Biochemist: The target is 8-oxo-dGTP diphosphatase from Actinomycetes: MVGAAIVLDGRVLACARTHPPGAAGKWEFPGGKVESGETETDALIRECREELGVAITVGDRVGPDQPLGHGRSVLRVYLAGLLGPAQPTALEHSALRWLAADELDQVTWLPADRPIVAELRPLLHAGSRRHDG

The starting design is a 90-residue minibinder: QKYVKYTVNLYVKTKGKIYLVKTLNVYIPKDYYDKLENAKKSKISKEKRKEFYEKFRRVISSLASFSINKVRRKYKKFKNVKFFFRVKPQ

The two are predicted to dock like this:
Amino acid sequence: MVGAAIVLDGRVLACARTHPPGAAGKWEFPGGKVESGETETDALIRECREELGVAITVGDRVGPDQPLGHGRSVLRVYLAGLLGPAQPTALEHSALRWLAADELDQVTWLPADRPIVAELRPLLHAGSRRHDG
Amino acid sequence: QKYVKYTVNLYVKTKGKIYLVKTLNVYIPKDYYDKLENAKKSKISKEKRKEFYEKFRRVISSLASFSINKVRRKYKKFKNVKFFFRVKPQ
Repeated sequence: MVGAAIVLDGRVLACARTHPPGAAGKWEFPGGKVESGETETDALIRECREELGVAITVGDRVGPDQPLGHGRSVLRVYLAGLLGPAQPTALEHSALRWLAADELDQVTWLPADRPIVAELRPLLHAGSRRHDG
Repeated sequence: QKYVKYTVNLYVKTKGKIYLVKTLNVYIPKDYYDKLENAKKSKISKEKRKEFYEKFRRVISSLASFSINKVRRKYKKFKNVKFFFRVKPQ
């Protein structure tokens, strides 16, 4: 399982789940399972196109590996940037939000995402400063 | 694979010396890479080419800044140091 922490102007994109009933209304990073013959990067690019209708750049890991399904699988989240002019559209989620560092607690994150959100928070705050490049 | 790799090297300059402190890989979709390469070779306006390239650089810079901030926090004992990065296309 892979997820994309898509960052833009000091904000990260959060996506509200529609299903199953236990996850509905809780928030996650967009992503999904790595399919046979895919790398993790291939899966992230495909999932963001399918779920949001956008192209992304994939960068470094953020946060720890998160156990899922009673340890049967692992969630890995990567920093990502939005490419092209298209804005994210909720094609599979009930809602999308761009959250600044001080807004991250306004939504209920799925448990597996919470350690990743915690690591991302100080990076979002710093990321709103001027860029060196 | 349906992507292209770019290498981003993060450097620290201190006391007149430059050190490579981290290398990052950034991946972009192959079709987006092909659009960038075609824009460089096409007869579209110079302003349009600059806009495409500047947008790409801003995304890369944003991702690199997160890694720079992470490295800076790890090495707090380094005072008055300068961080910078270089992007190498394949």

Structural biologist: Every structure and outcome here is computed rather than measured, so treat each as a plausible guess.

Biochemist: Would the F66V variant bind the target more weakly than the starting design, or more strongly?

Structural biologist: Much more strongly, by prediction, so it carries forward. In the binder's second helix, Phe66 lies against the target's Val7, Leu79, Leu123 and Leu124. Valine keeps all but Leu124, and the binder's Val59 now reaches target Leu82. I infer that a smaller hydrophobic side chain lets the helix settle better on this greasy patch.

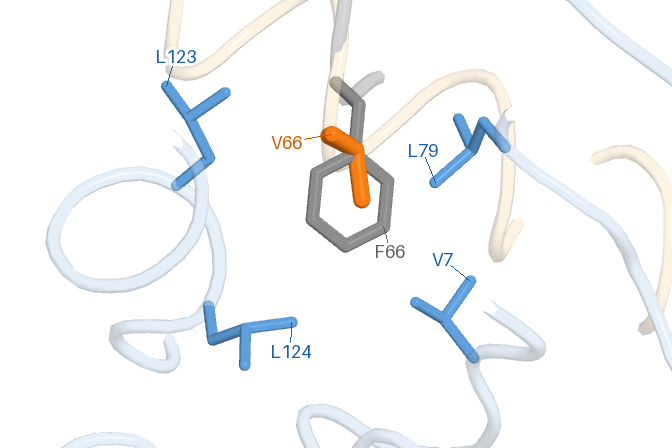
F66V, with the old side chain gray, the new one orange, and target residues Val7, Leu79, Leu123 and Leu124 blue. Each close-up shows one of several predicted models, with close polar atoms joined by dashes; the text follows the consensus of the predictions, so the two can differ.

Biochemist: Can I add V59S without worrying about losing binding?

Structural biologist: Yes, predicted binding improves, and this becomes the best design so far. Val59, also in the second helix, rests against the target's Gly81, Leu82 and Leu83. Serine still touches Leu83, while hydrogen bonding to target Thr57 and the backbone of Gly81 and Leu82. Its small hydroxyl probably satisfies polar groups that valine can only cover.

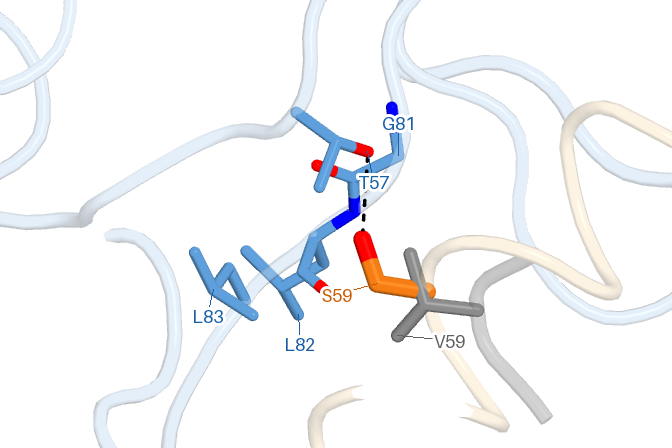
V59S beside target residues Thr57, Gly81, Leu82 and Leu83.

Biochemist: Is S62N harmful or helpful?

Structural biologist: Neither, the prediction suggests, so Ser62 stays. From the second helix, serine touches target Val7 and hydrogen bonds to its backbone. Asparagine touches target Val7 and Leu8 and bonds to the backbone of Asp9 instead, which looks like an even trade.

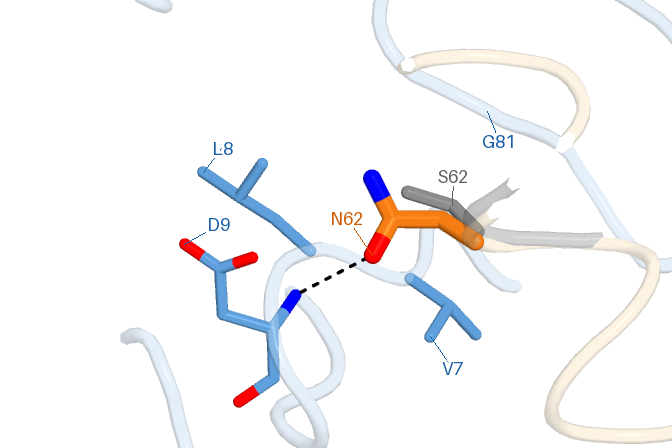
S62N beside target residues Val7, Leu8 and Asp9.

Biochemist: Hypothetically, would P29V/Y32D/S59Y/R73V make binding worse or better?

Structural biologist: Far worse in the prediction, so none is kept. Beforehand, the binder's Pro29, in the second strand, meets target Ile45 and Leu83. Tyr32 in its first helix also meets Leu83, and Arg73 in its second meets target Pro122. The variant cannot be placed reliably, so its contacts are unknown. Putting a bulky ring where Ser59 makes hydrogen bonds is a plausible cause, but this step isolates nothing.

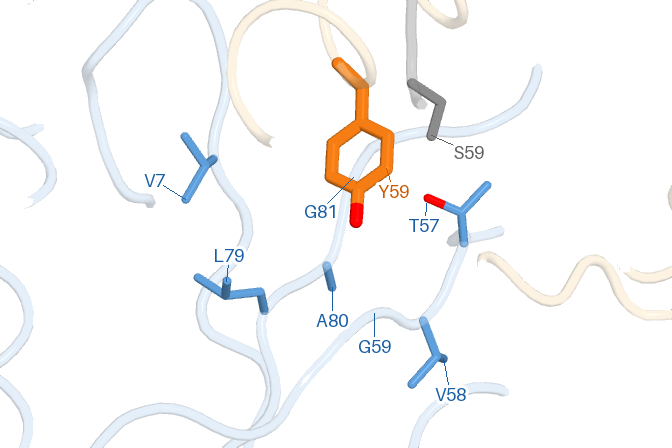
S59Y with target residues including Thr57, Leu79, Ala80 and Gly81.

Biochemist: Would Y27D/P29Y/S62Q/L63H bind more weakly than the best design so far, or more strongly?

Structural biologist: Much more weakly, as modelled, and it is dropped. In the binder's second strand, Tyr27 touches target Thr41 and Val58 and pairs backbone to backbone with Val58. Aspartate retains only Thr41. Tyrosine at 29 trades target Leu83 for Arg49. On the second helix, Gln62 and His63 gain hydrogen bonds to target Asp9 and Thr57, respectively. These may not repay the lost strand pairing, though I cannot single out a substitution.

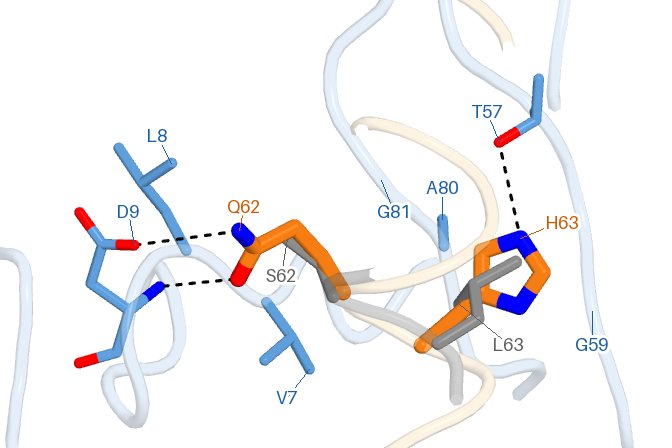
L63H and S62Q with target residues including Leu8, Asp9, Thr57 and Ala80.

Biochemist: Can I order P29F alone without risking binding?

Structural biologist: No, binding is predicted to drop sharply, so Pro29 stays. Proline nestles against target Ile45 and Leu83, whereas phenylalanine meets Ile45 and Arg49, as tyrosine does. The binder's Ser59 also loses its hydrogen bond to target Gly81. Since the variant containing Val29 fares badly too, proline's compact, rigid shape may matter, although only this step isolates the position.

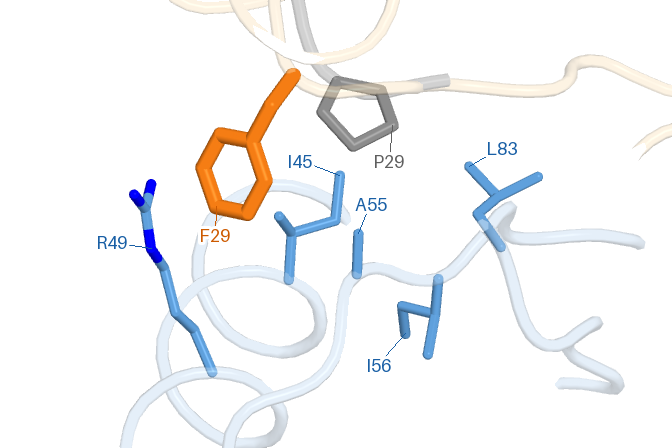
P29F beside target residues Ile45, Arg49 and Leu83.

Biochemist: Does Y32H hurt or help?

Structural biologist: Neither, as computed, and it is not adopted. Both rings reach from the first helix to target Leu83, so that contact does not seem to require tyrosine.

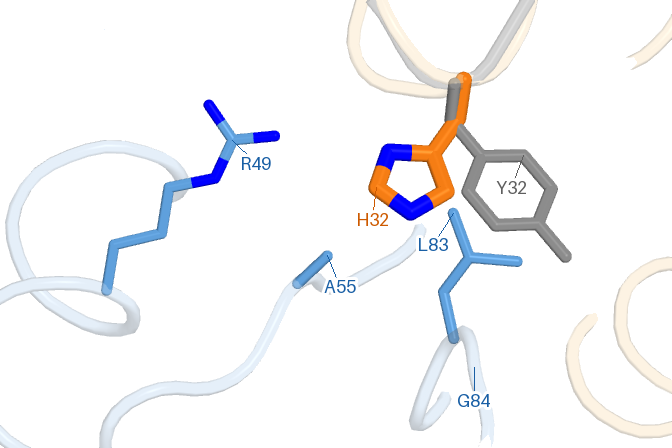
Y32H beside target residues Arg49, Ala55, Leu83 and Gly84.

Biochemist: Suppose I make N25D/Y32F/K55E/I68M. Is binding worse or better?

Structural biologist: Better, by prediction, and all four join the best design so far. Position 25 in the second strand only grazes target Val58, Gly59 and Asp60 either way. Phe32 preserves the contact with target Leu83. In the second helix, Glu55 keeps lysine's contact with target Gly84 but not Pro85, and position 68 has no lasting contact before or after. The binder's Ser59 now also presses against target Thr57, but the contacts do not really explain the gain or assign credit.

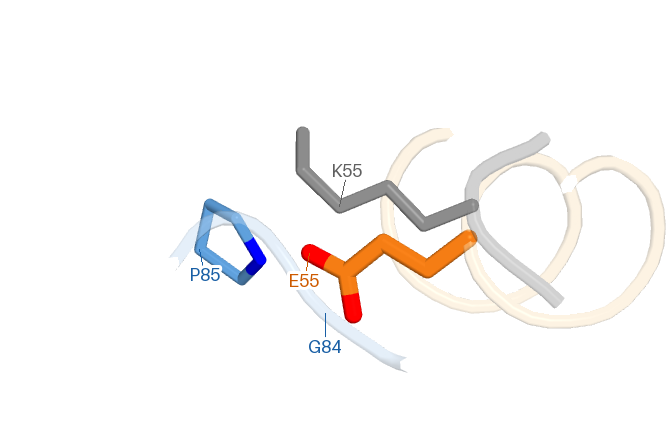
K55E beside target residues Gly84 and Pro85.

Biochemist: Would Y6F/I28V/E55Q/L63I weaken binding or strengthen it?

Structural biologist: Probably neither; the predictions are roughly equal, so these are left out. Position 6 in the first strand stays clear of the target, and valine at 28 in the second loosens isoleucine's contact with target Thr57. Gln55 still meets target Gly84. Ile63 keeps leucine's target partners, Thr57, Leu79, Ala80 and Gly81, and adds Val58 and Gly59. Small gains and losses may cancel.

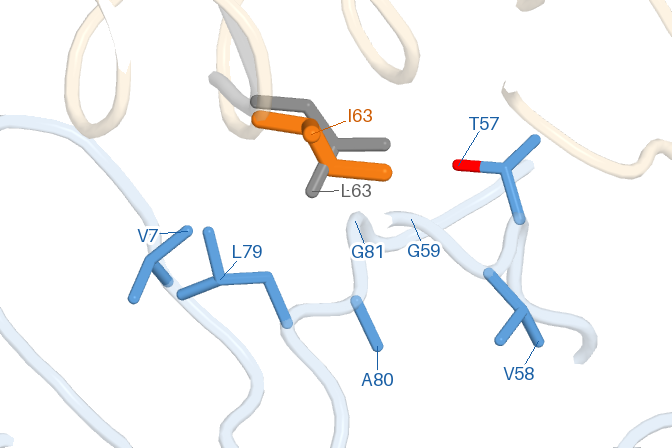
L63I with target residues including Thr57, Val58, Gly59 and Leu79.

Biochemist: Is Q1R/S61A/K70Q/F84M safe to order?

Structural biologist: Yes, binding is expected to hold steady, though nothing carries forward. In the second helix, Gln70 leans on target Leu123 as lysine does, suggesting the charge is dispensable, and Ala61 merely comes near target Arg130. Position 1 at the binder's tip and position 84 in its third strand remain marginal contacts.

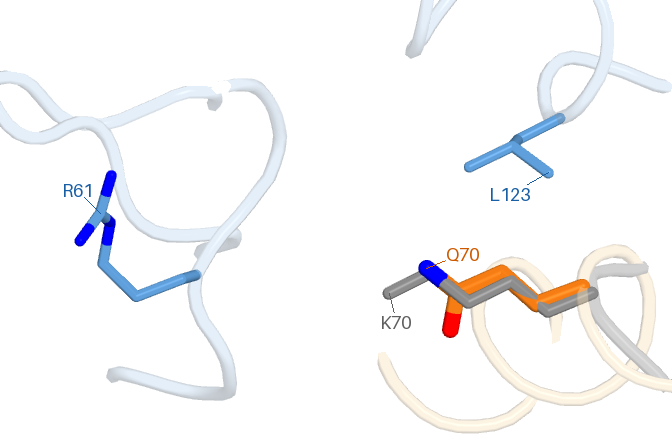
K70Q beside target residues Arg61 and Leu123.

Biochemist: Is F56L harmful or helpful?

Structural biologist: Neither, according to the prediction, so Phe56 remains. Leucine turns a glancing contact between this second-helix position and target Leu83 into a closer one. The binder's Ser59 sits less snugly against target Thr57, however, perhaps offsetting that.

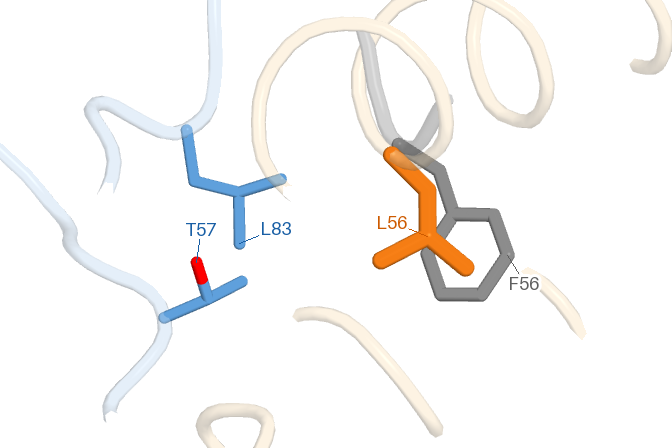
F56L beside target residues Thr57 and Leu83.

Biochemist: Hypothetically, would V26L make this a worse binder or a better one?

Structural biologist: Worse, as modelled, so Val26 stays. Valine in the second strand sits against target Thr57, while leucine only skims Thr57, Val58 and Gly59. The binder's Ser59 and Leu63 also lose their close fit against Thr57. A short, beta-branched side chain probably suits both the strand and this crowded spot.

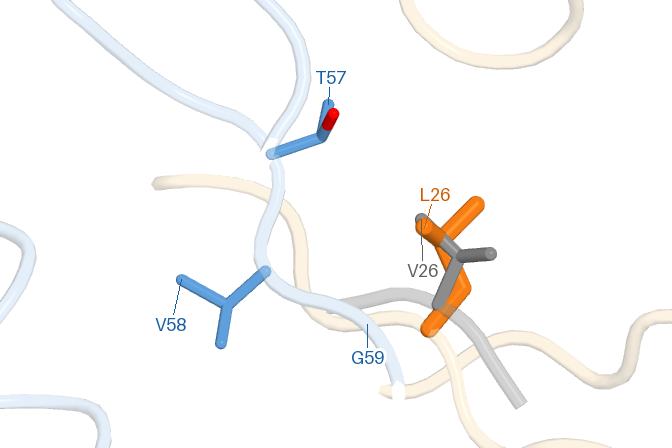
V26L beside target residues Thr57, Val58 and Gly59.

Biochemist: On the present background, would S62N bind more weakly or more strongly?

Structural biologist: Predicted binding is again about equal, and serine is retained. The hydrogen bond moves from the target's Val7 backbone to that of Asp9, with an added touch on Leu8, just as before.

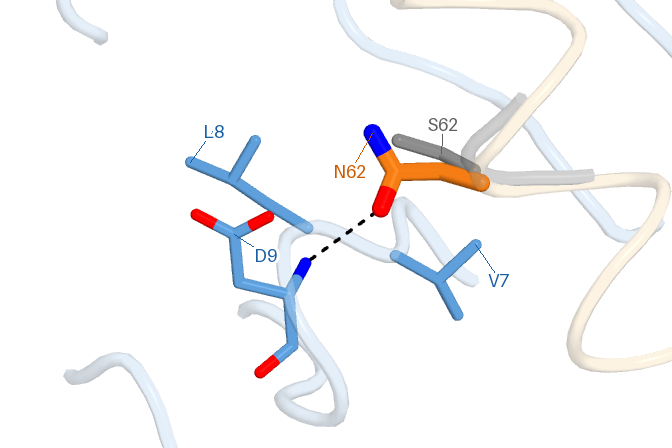
S62N with target residues Val7, Leu8 and Asp9.

Biochemist: Can I order L24A without losing binding?

Structural biologist: Yes, predicted binding holds, but the best design so far is unchanged. Leucine and alanine at this second-strand position both just brush target Asp60, so the larger side chain seems to contribute little.

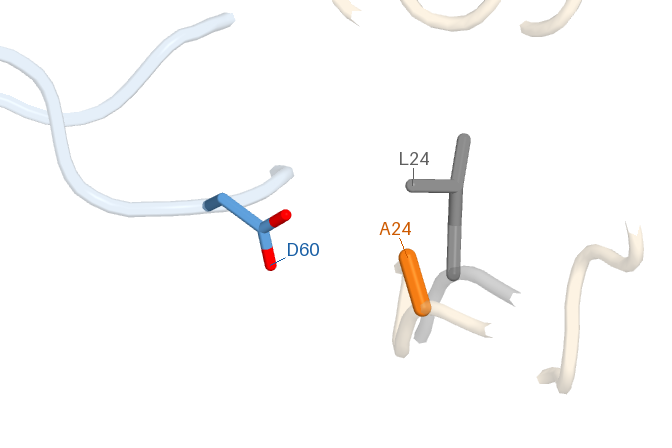
L24A beside target residue Asp60.

Biochemist: Does F83P do harm or good?

Structural biologist: Neither, in the prediction, and it is set aside. Phe83, in a binder loop, has only faint contact with the target's Arg129, Arg130 and His131. Proline gives that up, apparently at little cost.

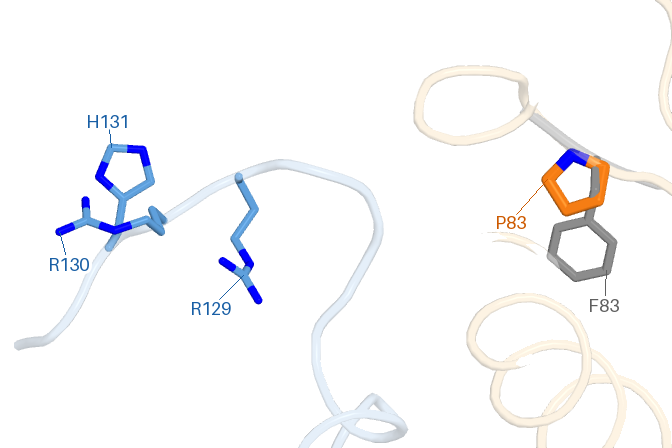
F83P beside target residues Arg129, Arg130 and His131.

Biochemist: Would S65T make binding worse or better?

Structural biologist: Neither better nor worse, as computed, so Ser65 stays. Although this position is in the second helix, neither side chain engages the target consistently.

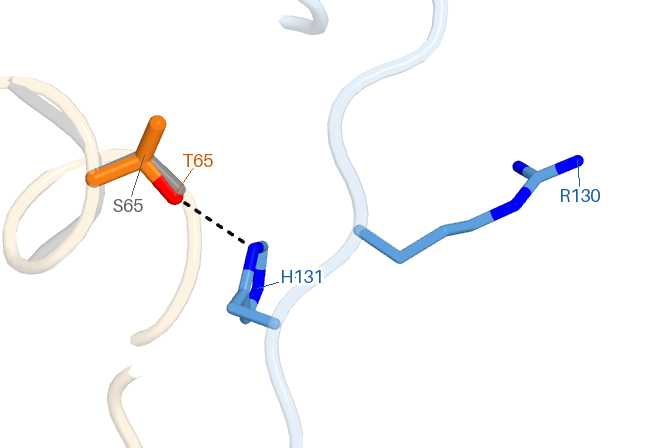
S65T with target residues Arg130 and His131.

Biochemist: Which design comes out best overall?

Structural biologist: The one carrying N25D/Y32F/K55E/V59S/F66V/I68M. It is predicted to bind far better than the start, with a confidently modelled interface: QKYVKYTVNLYVKTKGKIYLVKTLDVYIPKDFYDKLENAKKSKISKEKRKEFYEEFRRSISSLASVSMNKVRRKYKKFKNVKFFFRVKPQ

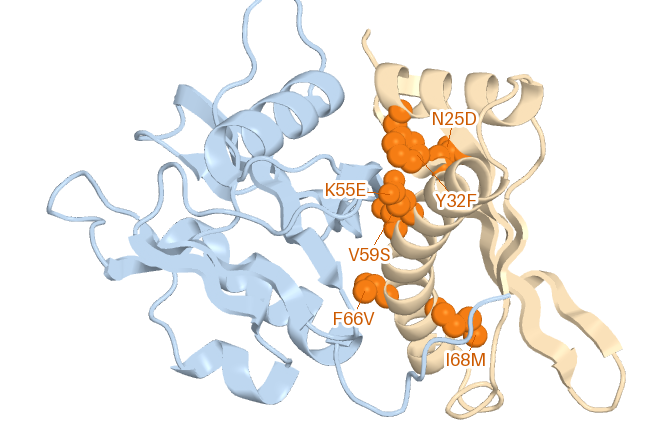
The final complex, with the target pale blue, the binder pale orange, and side chains that differ from the start as orange spheres.

Biochemist: What does this target want from a binder?

Structural biologist: The predictions favor a closely fitted helix and strand. On the binder's second helix, they favor a modest hydrophobic residue, Val66, against target Val7, Leu79 and Leu123, and a small hydrogen-bonding one, Ser59, beside target Thr57 and the Gly81 and Leu82 backbone. Between them, an aliphatic residue fits at 63, and serine or asparagine at 62.

On the binder's second strand, they favor Val26 against target Thr57, Tyr27 paired with target Val58, and Pro29 against target Ile45 and Leu83. Nearby, the binder's Asp31 forms a salt bridge with target Arg49 and its Tyr3 hydrogen bonds to target Thr39, though neither is varied here. Several kinds of ring serve at 32.

They argue against extra bulk at binder positions 26, 29 and 66 and, less certainly, against tyrosine at 59 or aspartate at 27. Substitutions at fringe positions such as 24, 65 and 83 make little predicted difference.